Interface edits in a minibinder against 8-oxo-dGTP diphosphatase

The target was 8-oxo-dGTP diphosphatase from Verrucomicrobiales.

Target sequence: MRVVCAVILYQGRVLACQRAVGKPEGGKWEFPGGKVEEGESDQVALAREIEEELAMSVSPGSMVKSVVHGEIELWAYRSCWDGVEMELREHQDAKWIIPTQGDMLDWAPADVAIWKKVRRTCFPTA

Starting binder sequence: SRRERILRKLRNLLEFYREEAEILRREIATTDDEEARKYRQSEVESAEYRARRALELIEELER

Computed backbone of the complex, before any changes:
Amino acid sequence: MRVVCAVILYQGRVLACQRAVGKPEGGKWEFPGGKVEEGESDQVALAREIEEELAMSVSPGSMVKSVVHGEIELWAYRSCWDGVEMELREHQDAKWIIPTQGDMLDWAPADVAIWKKVRRTCFPTA
Amino acid sequence: SRRERILRKLRNLLEFYREEAEILRREIATTDDEEARKYRQSEVESAEYRARRALELIEELER
């Protein structure tokens, strides 16, 4: 099953979202996203899921990392938020994090490897 | 104002795509597979184009 997630960057921070308690891995932190539907590209799926879950408009970027976890193949993409709207529609919480904050989050299992790659590559050396 | 919001969005996009091009160039430097390098090079070119476009629009709005 192909799943996409967004590494949403804004003003030197990245968005982490907390899964709702009634979902698998509830209470764990993730990069927001969802399943790619039949006939849908990764970029279209990403934009659709982010708008549905967060009411956000994001501009697409390059692939950061893919991770196989169980039956899921998770593809993470850099994404740029336009800074206009954000509303939590499915997640119980969200945080704009810097690297040290992200190191302290209880990430969902598949998202741990994605966070490590994001920490290394998506925060350019000043 | 609406103008300042548009400028902020464009400056965010400019920085985002410049950083993306830099990240991709570093990945190309360590990529042995020719098809993967070609794909990543096309991504660099797209990011550079998008960065240039954002800068052009900023300059038009600030004149």

All structures described here, and all gains, losses and ties in binding, were computed rather than measured.

The first candidate changed the binder's asparagine 12 to aspartate, tyrosine 17 to leucine and glutamate 43 to arginine. Predicted binding got much worse. Asn12 and Tyr17, in the first helix, had respectively touched the target's Tyr10 and hydrogen-bonded to its Pro60 backbone, while Glu43, in the second helix, had grazed its Ser62 and Met63. The variant could not be placed reliably, and the starting design remained the incumbent.

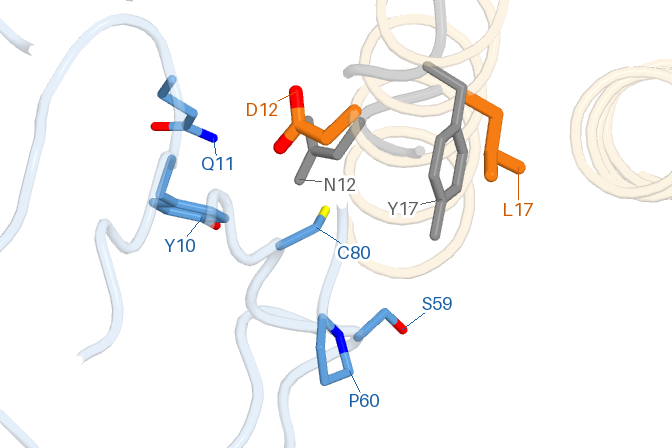
Asparagine 12 to aspartate and tyrosine 17 to leucine near the target's Tyr10 and Pro60, with old side chains gray, new ones orange and target residues blue. Here and below, any dashes link polar atoms that lie close in one sampled model; the text counts only contacts that most of the models share.

With tyrosine 17 to phenylalanine, glutamate 19 to leucine and isoleucine 23 to leucine introduced, predicted affinity rose sharply. Position 17 gave up its hydrogen bond to the target's Pro60. Position 19 traded a salt bridge with the target's Arg78 for nonpolar contact with Pro124, and Leu23 kept Cys122 while releasing Arg78 and Thr121. In the binder's second helix, Arg40 gained a hydrogen bond to the target's Met63 backbone. No edit could be credited alone, and all three passed into the new incumbent.

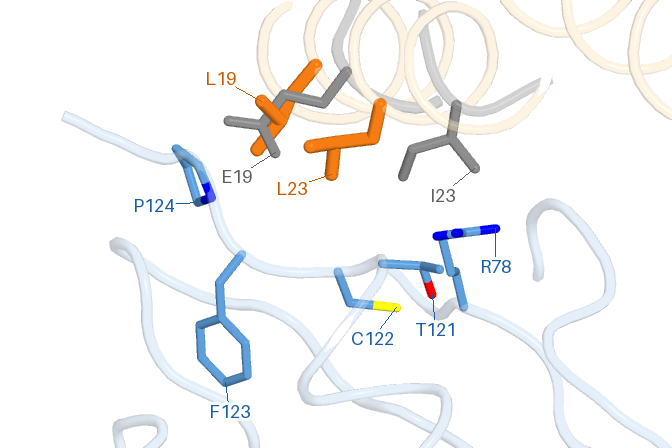
Isoleucine 23 to leucine and glutamate 19 to leucine, with the target's Arg78, Cys122 and Pro124.

The glutamate 20 to aspartate variant had a tighter predicted grip than the incumbent. Both side chains, projecting from the first helix, hydrogen-bonded to the side chain and backbone of the target's Ser62. Aspartate also formed a salt bridge with the target's Arg78, against which glutamate had merely rested. The shorter side chain probably placed the carboxylate where it could serve both partners. This edit was carried forward.

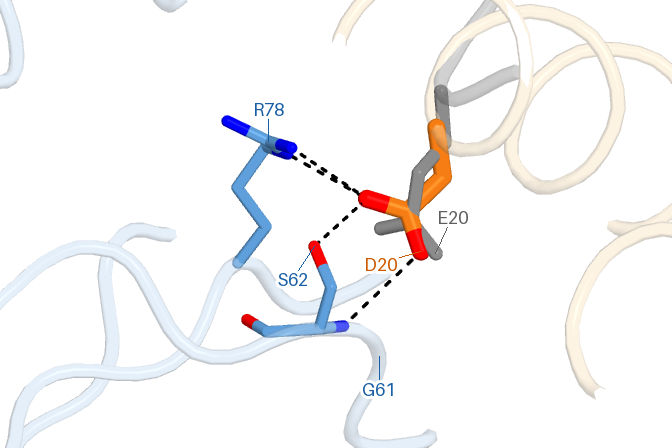
Glutamate 20 to aspartate, with the target's Gly61, Ser62 and Arg78.

Changing arginine 40 to methionine seemed neutral for predicted binding. The binder's Arg40 had lain against the target's Met63 and hydrogen-bonded to its backbone, but it also sat near the positive charge of the target's Lys117. Methionine made no lasting contact, so relief from repulsion may have offset the lost bond. The incumbent was kept.

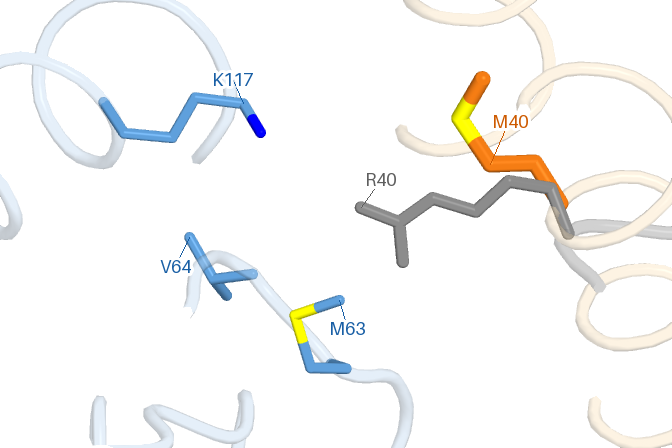
Arginine 40 to methionine, with the target's Met63, Val64 and Lys117.

When it came to phenylalanine 16 to tyrosine, predicted binding got much worse. Phe16, midway along the first helix, had nestled among the target's Leu9, Gly61, Arg78, Ser79 and Cys80. The added hydroxyl hydrogen-bonded to the backbone of Arg78 and Ser79, but contact with Gly61 disappeared, as did the bond from the binder's Asp20 to the target's Ser62 backbone. Making room for the hydroxyl apparently cost more than its bonds returned. The edit was dropped.

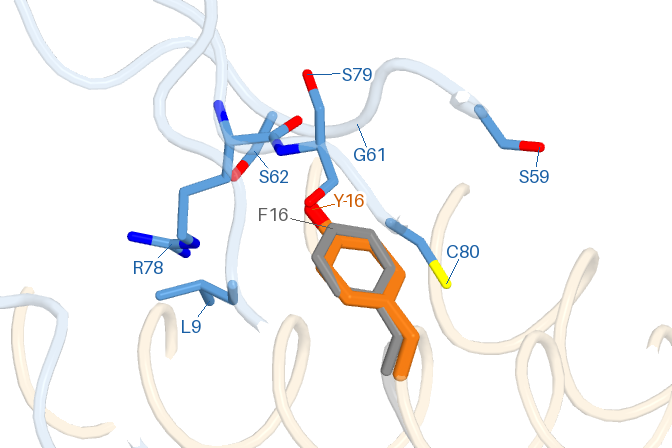
Phenylalanine 16 to tyrosine, with the target's Leu9, Gly61, Arg78, Ser79 and Cys80.

With glutamate 43 to arginine introduced alone, predicted affinity fell steeply. The incumbent's Glu43 had touched the target's Ser62 and hydrogen-bonded to its Met63 backbone. Arginine only brushed Ser62, and the binder's Arg40 lost its own bond to Met63. A hydrogen-bond acceptor had become a donor, and a positive charge one turn from Arg40 may have unsettled that neighbor too. Glutamate was retained.

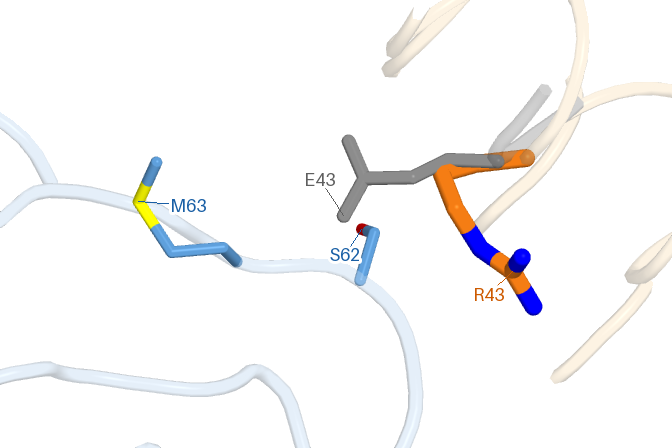
Glutamate 43 to arginine, with the target's Ser62 and Met63.

The candidate combining leucine 23 to tyrosine, glutamate 27 to tyrosine and arginine 40 to isoleucine had a far looser predicted grip. It replaced the side chains that touched the target's Arg78 and Cys122, formed a salt bridge with its Lys117 and bonded to its Met63, respectively. No dependable binding arrangement emerged. Crowding by the new rings and loss of the charge pair were plausible but inseparable causes, and the incumbent stood.

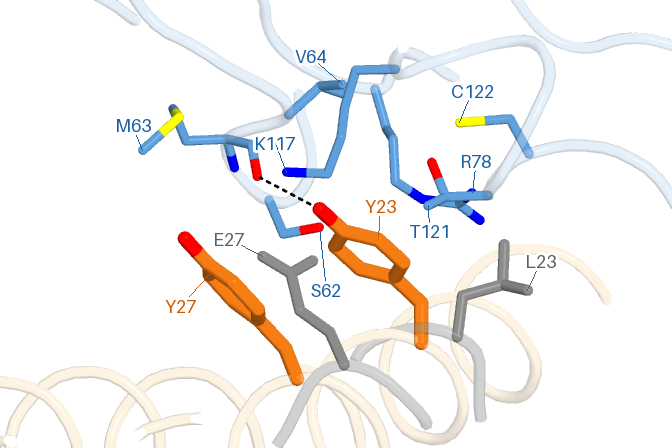
Leucine 23 to tyrosine and glutamate 27 to tyrosine, with the target's Arg78, Lys117 and Cys122.

Changing asparagine 12 to alanine seemed to help predicted binding. In the incumbent, Asn12 had only skimmed the target's Tyr10 and the stretch from Cys80 to Gly83. Alanine settled against the target's Asp82, which the binder's Lys9 released, and the binder's Arg40 gained a hydrogen bond to the target's Val64 backbone. A small side chain that favors helices may have let the binder seat more closely. This candidate became the incumbent.

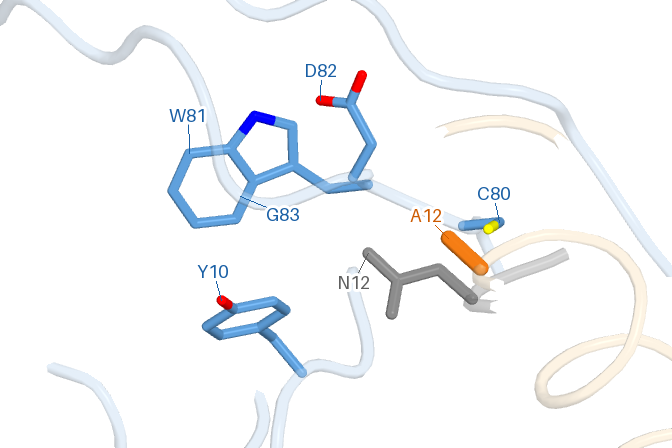
Asparagine 12 to alanine, with the target's Tyr10, Cys80 and Asp82.

For arginine 8 to phenylalanine, lysine 9 to leucine and phenylalanine 16 to tryptophan together, predicted binding got much worse. The binder's Arg8 had rested on the target's Val84, Lys9 had been marginal to the interface, and Phe16 had filled the site between the target's Leu9 and Cys80. The more hydrophobic first helix found no convincing placement, leaving the cause unresolved, and the edits were discarded.

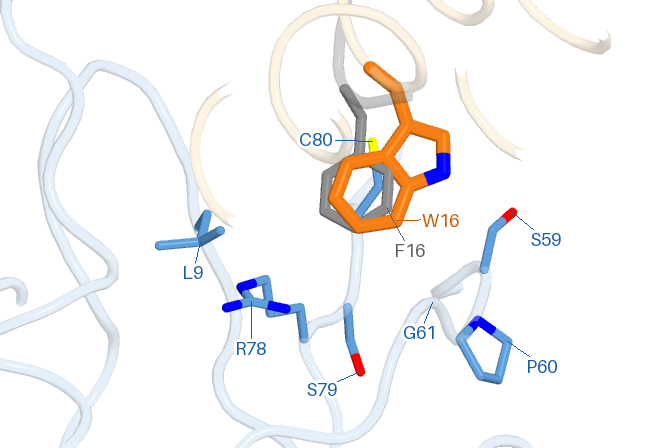
Phenylalanine 16 to tryptophan, with the target's Leu9, Gly61, Arg78 and Cys80.

With only phenylalanine 16 to tryptophan introduced, predicted affinity fell greatly. The indole kept most of the phenyl ring's partners, but exchanged packing against the target's Leu9 for a hydrogen bond to its backbone. The binder's Ala12 left the target's Asp82, while Leu23 reached the target's Pro124. These shifts suggested that the larger ring displaced the helix. Phenylalanine stayed.

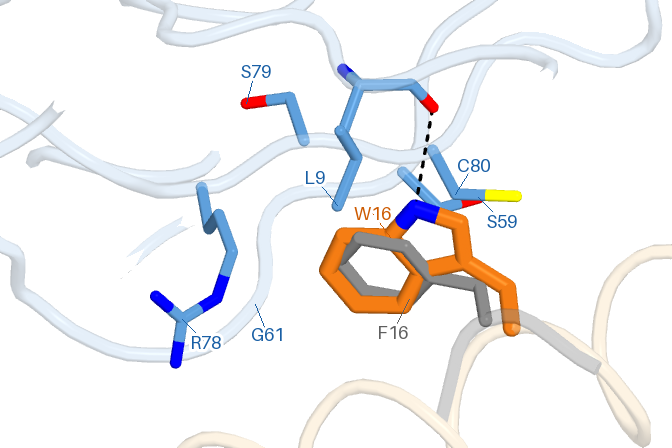
Phenylalanine 16 to tryptophan as a single edit, with the target's Leu9, Ser79 and Cys80.

The phenylalanine 16 to tyrosine variant, now made with Ala12 present, had a much looser predicted grip than the incumbent. Tyrosine again bonded to the backbone of the target's Arg78 and Ser79, but lost both Leu9 and Gly61. The binder's Ala12 left the target's Asp82, and Asp20 again lost its bond to the Ser62 backbone. The site appeared to suit an unadorned phenyl ring, so the incumbent was kept.

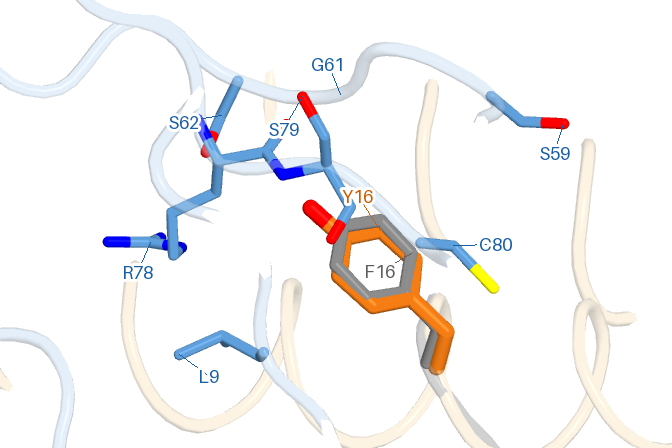
Phenylalanine 16 to tyrosine, with the target's Leu9, Gly61, Ser62 and Arg78.

Changing alanine 12 to asparagine, aspartate 20 to serine and leucine 23 to isoleucine seemed to hurt predicted binding badly. Positions 12 and 23 reverted to their starting residues, while serine lacked the charge with which Asp20 had paired with the target's Arg78. That loss was a plausible cause, but it was not isolated, and the complex was too uncertain to inspect. None of the edits was kept.

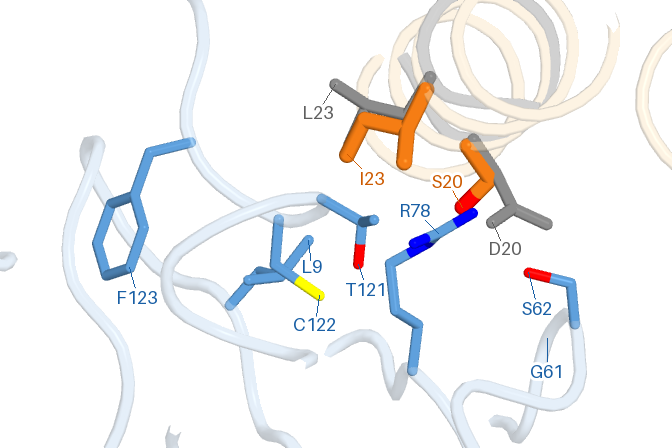
Leucine 23 to isoleucine and aspartate 20 to serine, overlaid on the incumbent's pose, with the target's Ser62, Arg78 and Cys122.

When it came to phenylalanine 16 to leucine, aspartate 20 to serine and arginine 26 to glutamine, predicted binding got far worse. The binder's Arg26 had only brushed the target's Phe123 to Thr125, whereas Phe16 and Asp20 had engaged the strands carrying its Ser62 and Arg78. Losing ring and carboxylate together probably mattered more, although no trustworthy structure was obtained to show it. The incumbent stood.

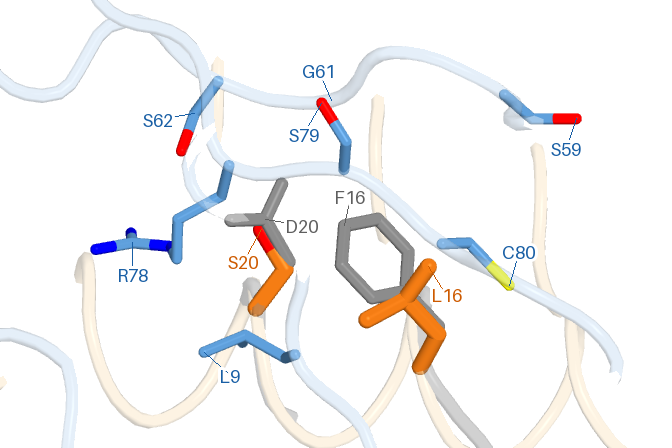
Phenylalanine 16 to leucine and aspartate 20 to serine, overlaid on the incumbent's pose, with the target's Leu9, Ser62 and Arg78.

With arginine 40 to histidine introduced, predicted affinity fell. Arg40 by now hydrogen-bonded to the backbone of the target's Met63 and Val64, and the shorter histidine held no stable contact. Methionine had shed its contacts at no evident cost, but that was before the Val64 bond appeared, so arginine may since have become more valuable. It was retained.

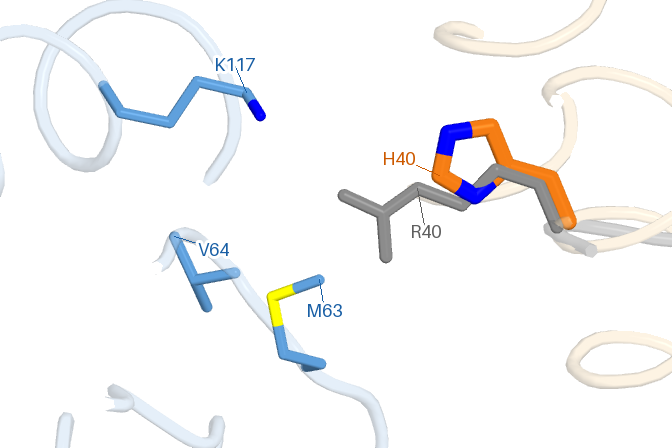
Arginine 40 to histidine, with the target's Met63, Val64 and Lys117.

The variant with leucine 24 to tyrosine, arginine 26 to serine and glutamate 43 to methionine had a far looser predicted grip. The binder's Leu24 and Glu43 had met the target's Ser62 from different helices. Tyrosine added bulk there, and methionine could not replace the carboxylate's bond to the target's Met63. Either might have contributed, but the binder's position was unresolved, and the candidate was set aside.

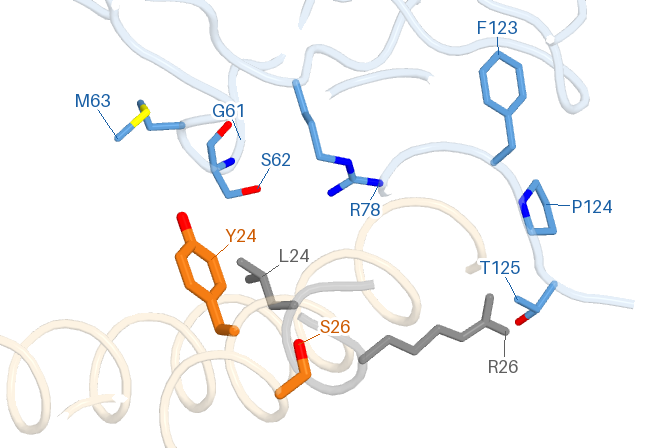
Leucine 24 to tyrosine and arginine 26 to serine, with the target's Ser62, Phe123 and Pro124.

Changing aspartate 20 to lysine seemed to hurt predicted binding severely, and no credible complex formed. The edit removed the carboxylate that had linked the target's Ser62 and Arg78 and substituted a long, positive side chain. Attraction to Arg78 had presumably turned into repulsion. Aspartate stayed.

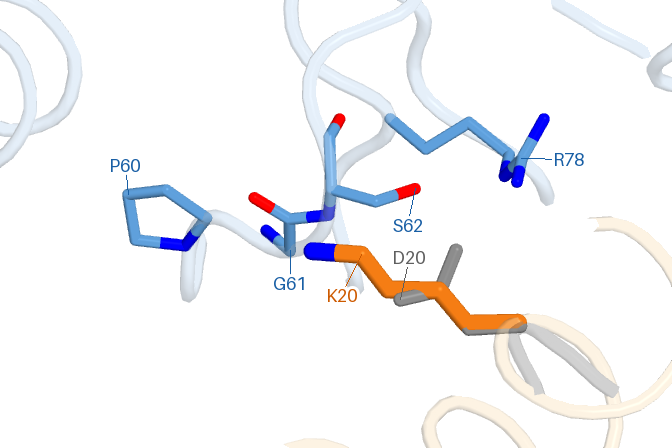
Aspartate 20 to lysine, overlaid on the incumbent's pose, with the target's Ser62 and Arg78.

For alanine 12 to aspartate, leucine 23 to methionine and arginine 40 to lysine together, predicted binding got much worse. Asp12 lost contact with the target's Asp82, perhaps through charge repulsion. Met23 kept the target's Arg78 but lost Cys122, and Lys40 gave up the bonds to the target's Met63 and Val64 while remaining near its positive Lys117. The blame could not be divided, and the incumbent was kept.

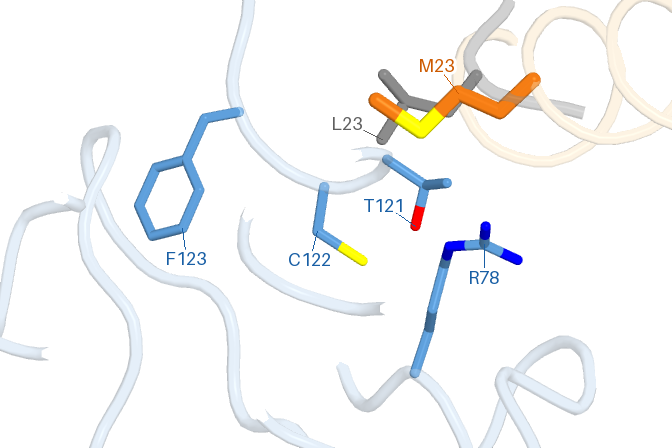
Leucine 23 to methionine, with the target's Arg78, Thr121 and Cys122.

With leucine 19 to valine introduced, predicted affinity fell. The binder's Leu19 had reached from the first helix to Pro124, in a loop near the target's C terminus, whereas valine made no persistent contact. Valine was probably too short, and its branching also suits helices less well. The edit was dropped.

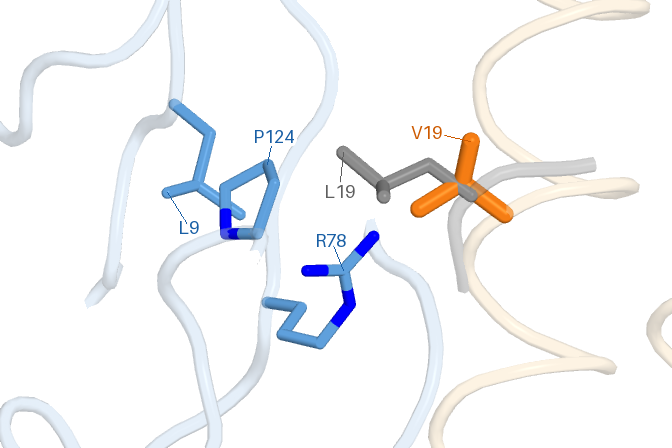
Leucine 19 to valine, with the target's Leu9, Arg78 and Pro124.

The incumbent was therefore the best design overall, with far better predicted binding than the start and a confidently modelled interface. It carried asparagine 12 to alanine, tyrosine 17 to phenylalanine, glutamate 19 to leucine, glutamate 20 to aspartate and isoleucine 23 to leucine.

Final binder sequence: SRRERILRKLRALLEFFRLDAELLRREIATTDDEEARKYRQSEVESAEYRARRALELIEELER

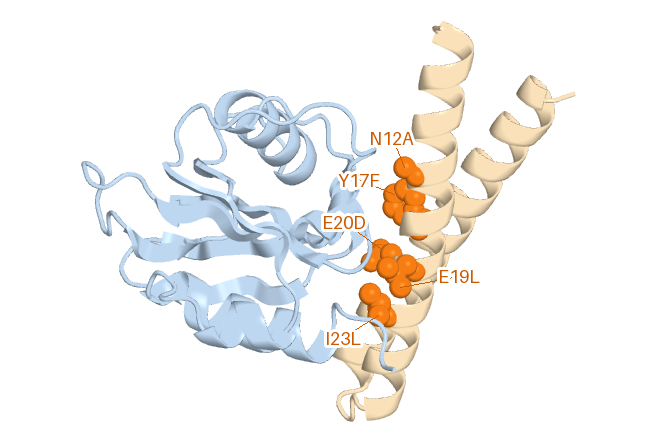
The final complex, with the target pale blue, the binder pale orange and side chains that differ from the start as orange spheres.

Against this target, the predictions favored a binder anchored by phenylalanine at position 16, between the target's Leu9, Gly61 and Cys80, and by aspartate at 20, joining its Ser62 and Arg78. Around these they favored a small alanine at 12, a leucine at 19 long enough to reach the target's Pro124, and glutamate at 43 bonded to its Met63 backbone. Arginine at 40 served that same stretch of backbone, though methionine had matched it earlier. Phe17, Leu23, Leu24 and the salt bridge from Glu27 to the target's Lys117 belonged to the best binder but were never tested singly. The predictions argued against larger or more polar rings at 16, positive charge at 20 or 43, and the shorter valine at 19 or histidine at 40. New hydrogen bonds did not pay when the surrounding fit was disturbed.